# Changing a nanobody against a mycobacterial acid phosphatase

The target was acid phosphatase from Mycobacterium tuberculosis.

Target sequence: MGVRNHRLLLLRHGETAWSTLGRHTGGTEVELTDTGRTQAELAGQLLGELELDDPIVICSPRRRTLDTAKLAGLTVNEVTGLLAEWDYGSYEGLTTPQIRESEPDWLVWTHGCPAGESVAQVNDRADSAVALALEHMSSRDVLFVSHGHFSRAVITRWVQLPLAEGSRFAMPTASIGICGFEHGVRQLAVLGLTGHPQPIAAG

Starting nanobody, numbered sequentially along its chain: EVQLVESGGGLVQPGRSLTLSCAASGFTFGDYSVGWYRQAPGKQRELVAAIVGDATVYADSVKGRFTISRDNAKNSIYLQMNSLRPEDTALYYCAAFGSSPNGRNYWGQGTQVTVSS

Folding the sequences together gives this model.
């Protein structure tokens, strides 16, 4: 009998007006753009080609992630705040240049967010998300429908790197990341899979 | 003690309607996203309908037939189910889910809906 290694897949929600502007979007409900809706539909086609094994779909509670899952043709099995975006606190709605007016050299990965989540808090939450995924992966593939920073945090903790190294992974809107195993070693097998070209942000 | 209590389930013929209700005690729905899930025998639980902020989300299998609503004055949510089909047979749960990273989810015990001739 063959033992199948199951996968953790991550889907970032589709484009929003705030994602195109570089505005940090945590708890604020911002809907998908028309492009974001098309992106979500294409992501669904890609997911269909991956031949997922009896997947469980777990979604962040934001409208943009629920709409992405619906447009991707997914049946959502669970909704949980565990998969919510980084809580940006006082920096909600701001761009990195705006934040750097008062906090030079700011990066979320090293500085966290006042009145929001610290780096340590997101590290722990990402570890909890990895643990949740591992519980299900004994019997099925797991798909998280989540956000840009939090998906990168989960990937970072999947591969057992310090959370600050999350800055090194790019995750375009509506892209798919795939976490798996090789010879018992947790591995990032695919990052940035999309059905459409998407520029990587210039920084 | 937080409790969510569903009611309104039962046996109905295909094509008929039911209204499910869910009343909360021990907390107030007003600050939560709310939803209805269902679980058919041998299947995973699935989201049927949700209210998130001022928007509603429906599973494709029920869109146009089911309507979720919330009555904050009665601290209750509802699922109006029209044009019921045998594949709608399931145990139906109401839920409230916190949208913050530390938010808790609360679940009812479920009410059975059976659609058969």
């Amino acid at each position: 009998m063959g033992v199948r290694n199951h996968r953790l897949l991550l889907l970032r929600h589709g484009e929003t007006a705030w994602s195109t502007l570089g505005r940090h979007t945590g708890g604020t409900e911002v809907e998908l753009t028309d492009t974001g809706r098309t992106q979500a539909e294409l992501a669904g086609q890609l997911l269909g080609e991956l031949e997922l094994d009896d997947p469980i779909v777990i979604c962040s509670p934001r409208r943009r992630t629920l709409d992405t899952a619906k447009l991707a043709g997914l049946t959502v099995n669970e909704v949980t705040g565990l998969l919510a975006e980084w809580d940006y606190g006082s920096y909600e709605g701001l761009t990195t240049p705006q934040i750097r007016e008062s906090e030079p050299d700011w990066l979320v990965w090293t500085h966290g967010c006042p009145a929001g989540e610290s780096v340590a808090q997101v590290n722990d939450r990402a570890d909890s998300a990895v643990a949740l995924a591992l519980e299900h992966m004994s019997s099925r593939d797991v798909l998280f429908v989540s956000h840009g920073h939090f998906s990168r945090a989960v990937i970072t903790r999947w591969v057992q790197l310090p959370l600050a190294e999350g800055s090194r992974f790019a995750m375009p809107t509506a892209s798919i990341g795939i976490c798996g195993f090789e010879h018992g070693v947790r591995q990032l097998a695919v990052l940035g899979l999309t059905g459409h070209p998407q520029p990587i942000a210039a920084g | 003690e937080v409790q969510l209590v569903e009611s309104g389930g039962g046996l109905v013929q295909p094509g008929r309607s039911l209204t499910l209700s869910c009343a909360a005690s021990g907390f107030t729905f007003g600050d939560y996203s709310v939803g209805w899930y269902r679980q058919a025998p041998g299947k995973q639980r699935e989201l049927v309908a949700a209210i998130v902020g001022d928007a509603t989300v429906y599973a494709d299998s029920v869109k146009g037939r089911f309507t979720i609503s919330r009555d904050n004055a009665k601290n209750s949510i509802y699922l109006q189910m029209n044009s019921l089909r045998p594949e709608d047979t399931a145990l139906y749960y109401c839920a409230a889910f916190g949208s913050s990273p530390n938010g808790r989810n609360y679940w009812g015990q479920g009410t059975q809906v059976t659609v058969s001739s």

The structures and binding effects, however plausible, were all computed and never measured.

## Val57Ile and Ser99Asp

The first candidate combined Val57Ile in CDR2 with Ser99Asp in CDR3, and it was predicted to bind better. Isoleucine rested against target Leu66, as valine had. Asp99 kept serine's backbone hydrogen bond to target Arg62, adding packing and a salt bridge. That charge pairing plausibly helped, though neither change was tested alone. Both entered the working design.

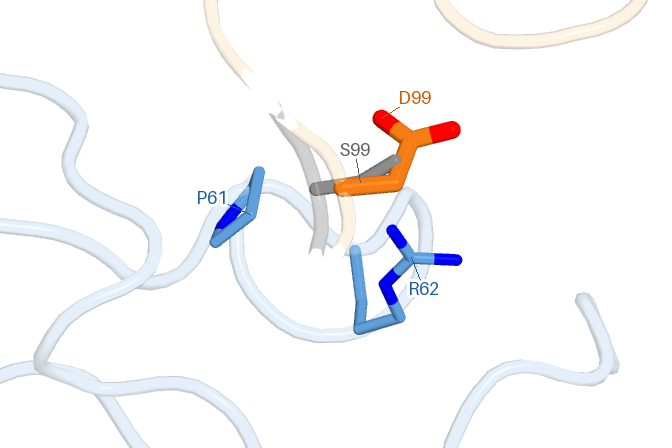
Ser99Asp, with the old side chain gray, the new one orange, and target Pro61 and Arg62 blue. Each close-up shows one of several predicted models, with close polar atoms joined by dashes; some don't hold up in repeat predictions, and the text doesn't count them.

## Thr56Pro

Thr56Pro, in CDR2, brought a predicted gain and was kept. Threonine had made no lasting contact, whereas proline's backbone hydrogen-bonded to target Arg63, although binder Ala55 stopped packing against that arginine. Proline's ring restricts the backbone, so it may have held the loop in a shape suited to Arg63.

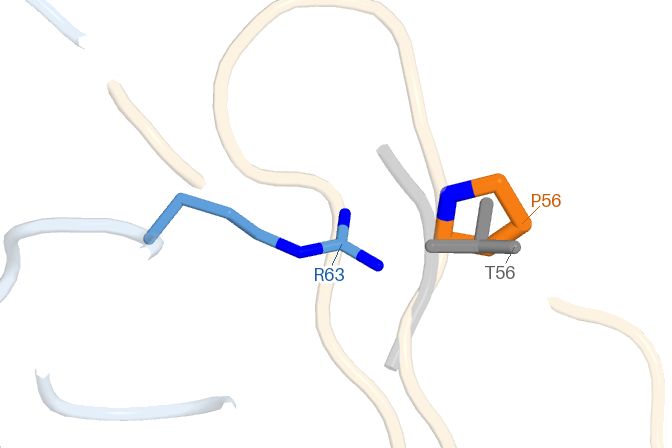
Thr56Pro beside target Arg63.

## Gly98Ser and Ser100Thr

Two CDR3 changes, Gly98Ser and Ser100Thr, left predicted binding about the same. Before and after, position 98 only grazed target Pro61 and Gly81, and position 100 only grazed Gly81. Elsewhere, binder Asn102 met target Arg125, while binder Asp60 lost its salt bridge to target Lys70. Neither change was kept.

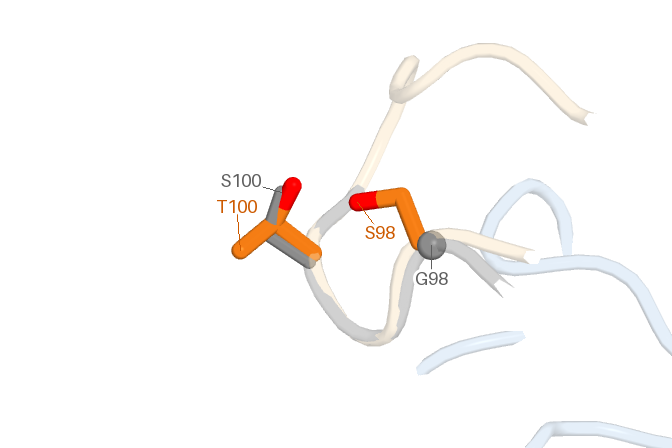
Gly98Ser and Ser100Thr, with no target residue close enough to draw.

## Ala55Glu and Phe97Tyr

The calculation disfavored Ala55Glu in CDR2 together with Phe97Tyr in CDR3. Glu55 retained a backbone hydrogen bond to target Arg63 and added packing and a salt bridge. Tyr97 lay against target Val79, like phenylalanine. These promising contacts did not explain the result, and the pair was dropped.

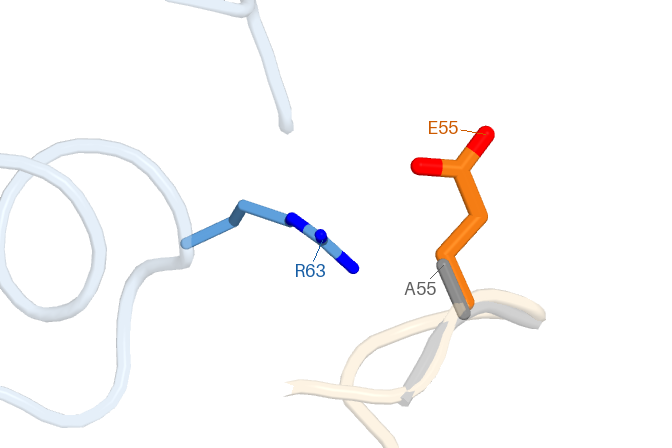
Ala55Glu beside target Arg63.

## Asp99Ser and Ser100Asp

Asp99Ser and Ser100Asp moved a negative charge one step along CDR3, for a large predicted loss. Ser99 kept the backbone hydrogen bond to target Arg62 but gave up the salt bridge and the packing against Pro61 and Arg62. Asp100 merely brushed target Arg62 and Asp87, so the charge apparently could not do the same job from there. The working design stood.

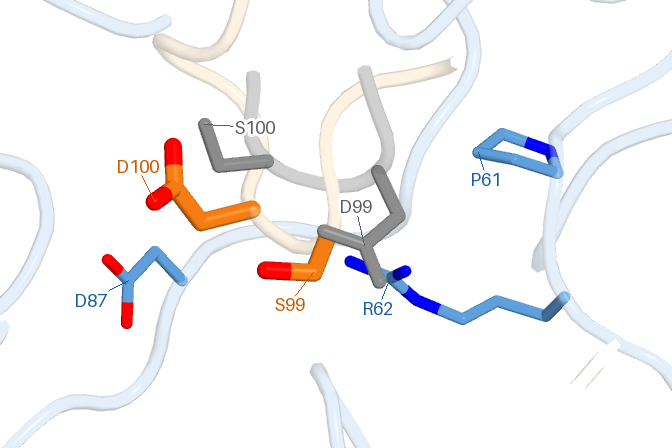
Asp99Ser and Ser100Asp with target Pro61, Arg62 and Asp87.

## Pro56Leu and Ile57Val

With Pro56Leu and Ile57Val in CDR2, the candidate was expected to be a far weaker binder. Leu56 lost proline's backbone hydrogen bond to target Arg63. Ile57 had by now been reaching target Leu66, Asp67 and Lys70, but the smaller valine reached only Leu66. Loop shape and packing may both have suffered, and the candidate was set aside.

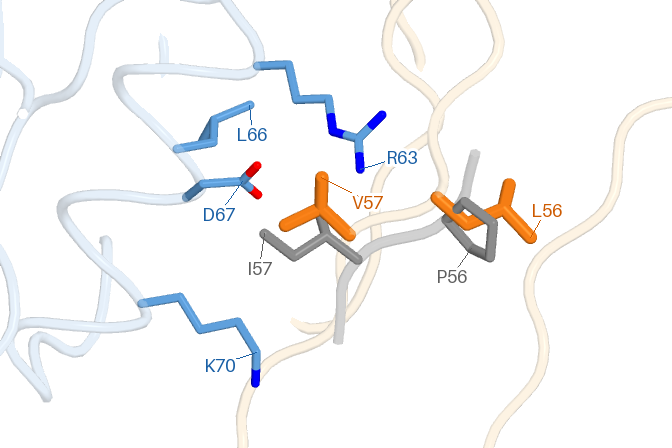
Pro56Leu and Ile57Val with target Arg63, Leu66, Asp67 and Lys70.

## Pro56Glu and Gly98Leu

Pro56Glu in CDR2 with Gly98Leu in CDR3 was computed to be strongly unfavorable. Despite its negative charge, Glu56 formed no steady contact with target Arg63, and the backbone hydrogen bond disappeared. Leu98 skimmed target Pro61 and Gly81, as glycine had. Removing proline was a plausible cause, though leucine could have contributed. Neither change survived.

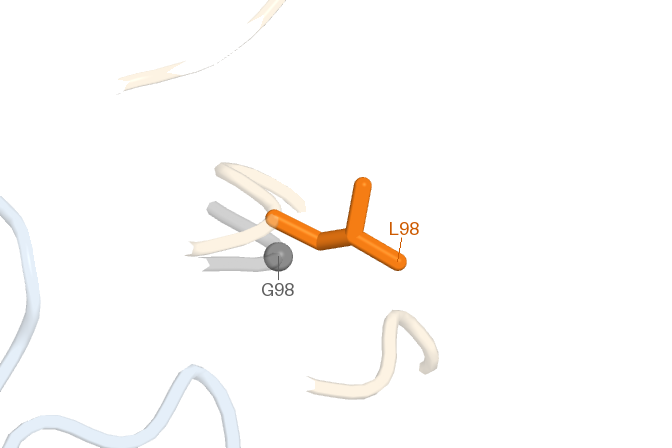
Gly98Leu, with no target residue near enough to show.

## Gly98Trp and Ser100Leu

The candidate carrying Gly98Trp and Ser100Leu in CDR3 was predicted to bind worse and was discarded. The larger side chains still made only glancing contact around target Gly81. Binder Gln44 and Trp107 gained contacts with target Asp54 and Glu78, respectively, so the contacts offered no clear explanation. Perhaps the hydrophobic bulk strained the loop without finding anywhere to bury itself.

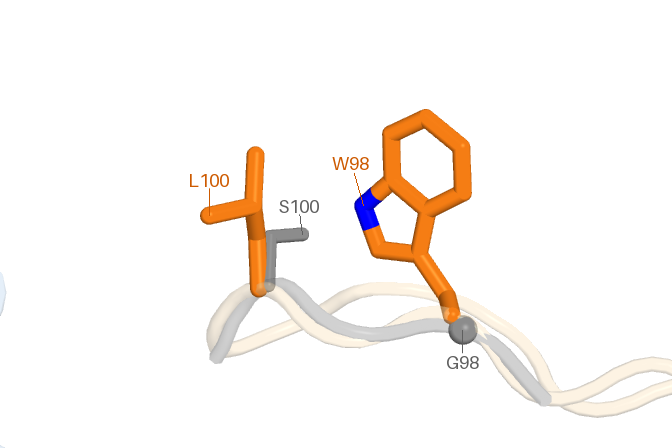
Gly98Trp and Ser100Leu, with no target residue within drawing range.

## Asp99Glu and Pro101Asp

A large predicted loss followed Asp99Glu and Pro101Asp in CDR3. The longer Glu99 still formed a salt bridge with target Arg62, but lost its packing and backbone hydrogen bond and approached the like charge of target Glu29. Asp101 abandoned proline's contacts with target Ala84, Glu117 and Arg125, a partly acidic patch that probably suited a carboxylate poorly. Both changes were dropped.

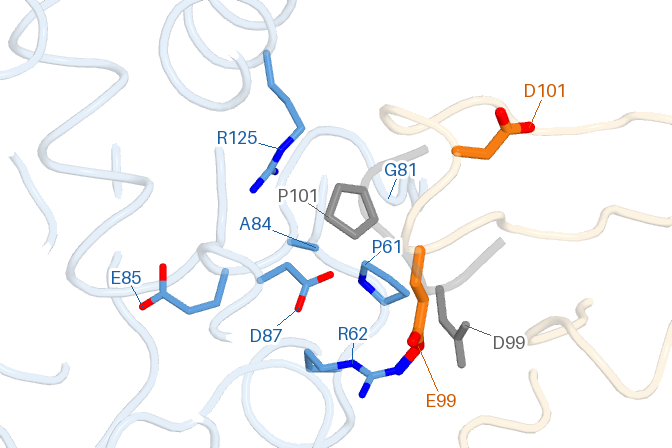
Asp99Glu and Pro101Asp with target residues including Arg62, Ala84, Asp87 and Arg125.

## Val52Glu and Pro101Gln

Val52Glu in CDR2 with Pro101Gln in CDR3 was heavily disfavored by the calculation. Val52 had leaned on target Arg63, and Pro101 on target Ala84, Glu117 and Arg125. Making both positions polar may have removed two supports, but the candidate could not be placed reliably, so its contacts were uncertain. It went no further.

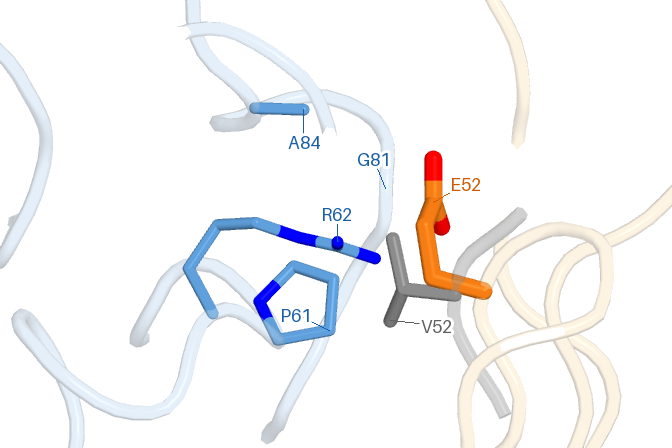
Val52Glu, with the old binder laid onto the new pose, near target Pro61, Arg62, Gly81 and Ala84.

## Phe97Val and Ser100His

Predicted binding held about level with Phe97Val and Ser100His in CDR3. Val97 kept contact with target Val79 and added Thr80, while His100 made a hydrogen bond to target Asp87 that serine had lacked. However, binder Tyr37 and Asn105 lost their hydrogen bonds to Val79's backbone, possibly cancelling any benefit. The working design was unchanged.

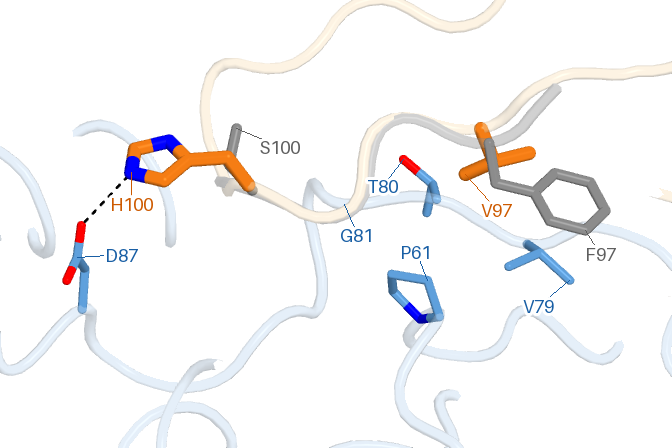
Phe97Val and Ser100His with target Pro61, Val79, Thr80, Gly81 and Asp87.

## Ala55Gly and Asn102Arg

Ala55Gly in CDR2 and Asn102Arg in CDR3 were expected to make a stronger binder. Gly55 kept its backbone hydrogen bond to target Arg63, and binder Val52 gained one, perhaps because glycine let the loop adjust. Arg102 lightly touched target Gln121, where asparagine had lacked a steady partner. The credit could not be divided, and both changes joined the working design.

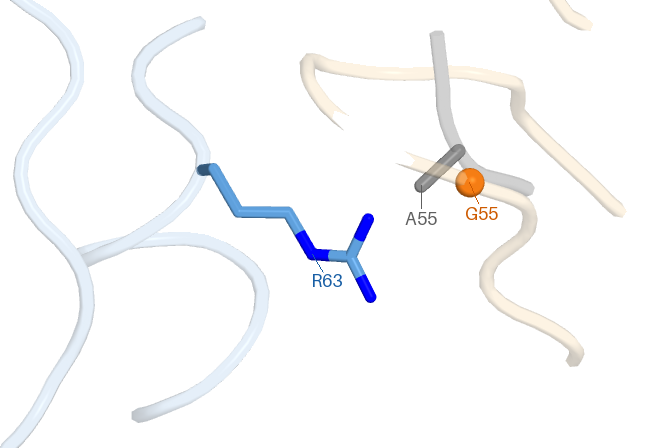
Ala55Gly beside target Arg63.

## Pro56Ile and Gly98Thr

Pro56Ile in CDR2 and Gly98Thr in CDR3 produced a predicted loss and were not retained. Both positions had only marginal contacts before and after, since Pro56 now just grazed target Arg63. Yet binder Val52 and Gly55 lost their backbone hydrogen bonds to that arginine, suggesting that proline mattered through the shape it gave its neighbors.

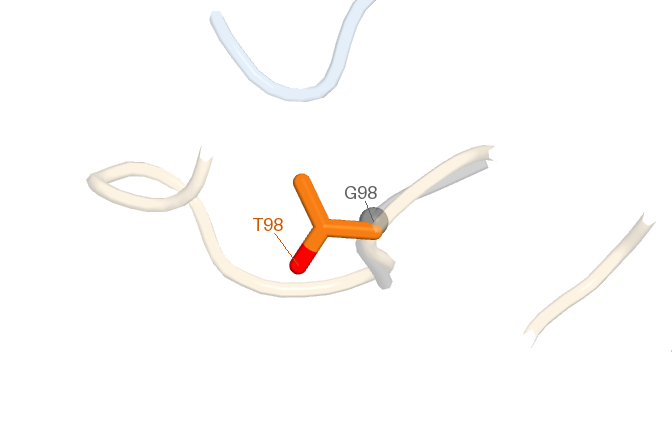
Gly98Thr, with no target residue close enough to appear.

## Pro56Tyr and Ser100Thr

Pairing Pro56Tyr in CDR2 with Ser100Thr in CDR3 gave a candidate predicted to bind far worse. Tyr56 found no stable partner, and Thr100 still skimmed target Gly81. Target Arg63 gained a salt bridge with binder Asp54 but lost the backbone bonds from Val52 and Gly55 and the packing from Ile57. Since Thr100 had been tolerated earlier, losing proline seemed the likelier cause. Neither change was kept.

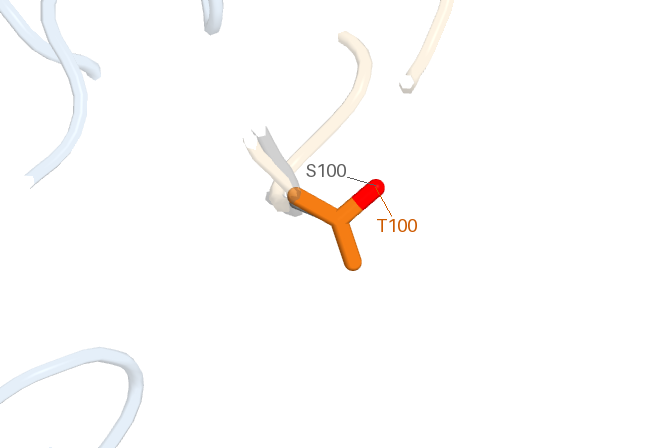
Ser100Thr, with no target residue near enough to draw.

## Gly98Ser

On its own, Gly98Ser in CDR3 was computed to be roughly neutral. Serine remained at the fringe of target Pro61 and Gly81, while binder Ile57 traded target Arg63 for Asp67 and Lys70, among other shifts. A small side chain apparently fitted without adding much, and the working design kept glycine.

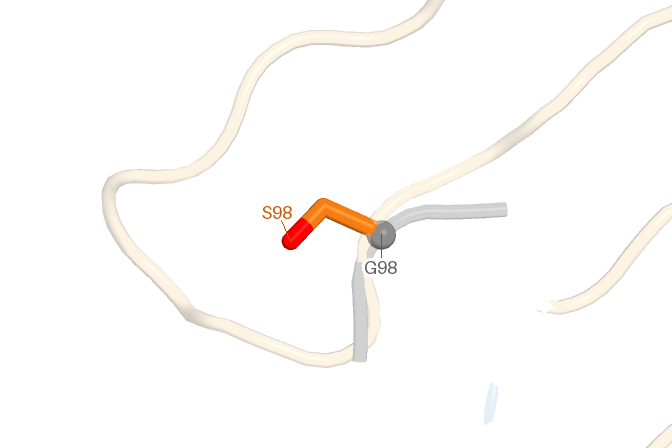
Gly98Ser, with no target residue within drawing range.

## Pro101Trp and Arg102Lys

Pro101Trp and Arg102Lys, both in CDR3, made little predicted difference and were not adopted. Tryptophan lost target Ala84 but still covered Asp87, Glu117 and Arg125, adding a hydrogen bond to Asp87. Lys102 lost arginine's faint contact with target Gln121. A very different ring could apparently stand in for proline here.

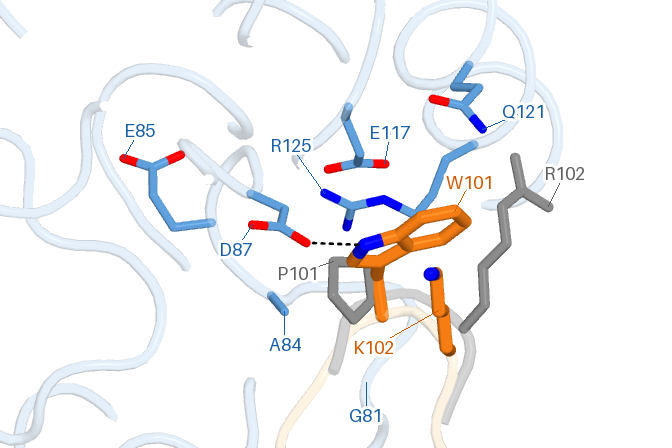
Pro101Trp and Arg102Lys with target residues including Ala84, Asp87, Glu117, Gln121 and Arg125.

## Ile57Asp and Pro101Met

Ile57Asp in CDR2 with Pro101Met in CDR3 was computed to be unfavorable. Asp57 stayed against target Leu66 and formed salt bridges with Arg63 and Lys70, but sat near the negative Asp67. Met101 retained only Glu117 from proline's target patch, and binder Val52 lost hold of target Arg63. Repulsion and lost contacts may have outweighed the new bridges, and the pair was dropped.

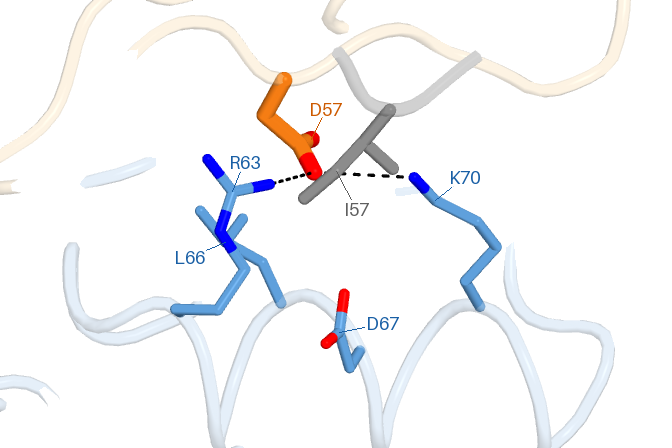
Ile57Asp with target Arg63, Leu66, Asp67 and Lys70.

## Ala55Gly, Thr56Pro, Val57Ile, Ser99Asp and Asn102Arg

The best design overall carried these five changes. It had a confidently modelled interface and was predicted to bind far better than the start.

Final sequence: EVQLVESGGGLVQPGRSLTLSCAASGFTFGDYSVGWYRQAPGKQRELVAAIVGDGPIYADSVKGRFTISRDNAKNSIYLQMNSLRPEDTALYYCAAFGDSPRGRNYWGQGTQVTVSS

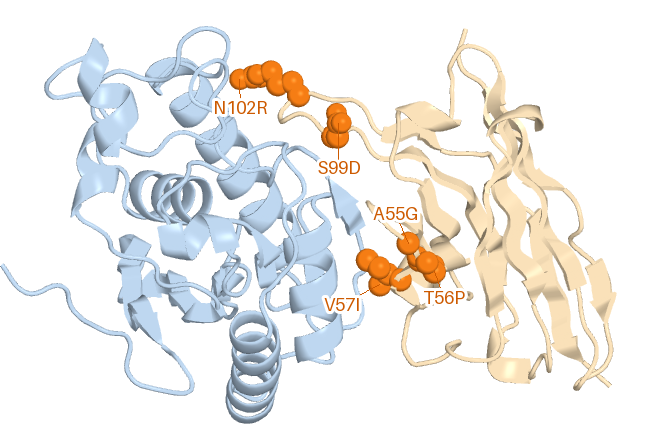
The final complex, with the target pale blue, the binder pale orange and the side chains that differ from the start as orange spheres.

So what did this target want? The favored design rested on framework residues that were never varied. Binder residues 44 to 47 lay along target residues 75 to 78, with a backbone hydrogen bond from Leu47 to Val76 and a salt bridge from Arg45 to Glu78. Binder Asp60 paired with target Lys70.

In CDR2, the predictions favored a backbone shaped to hydrogen-bond with target Arg63, with glycine at 55 and proline at 56. Nonpolar Val52 and Ile57 lay against the target helix at Arg63 and Leu66.

In CDR3, they favored a hydrophobic residue at 97 against target Val79, and a ring at 101, proline or tryptophan, over target Asp87, Glu117 and Arg125. They also favored the short aspartate at 99 beside target Arg62, although the final model showed packing and a backbone bond there without the salt bridge. Arginine or lysine appeared acceptable at 102.

The predictions argued against replacing Pro56, displacing the charge at 99, putting aspartate, glutamine or methionine at 101, or going larger than serine at 98, though all these warnings came from paired changes. Extra salt bridges to target Arg63 were not enough to secure a predicted gain.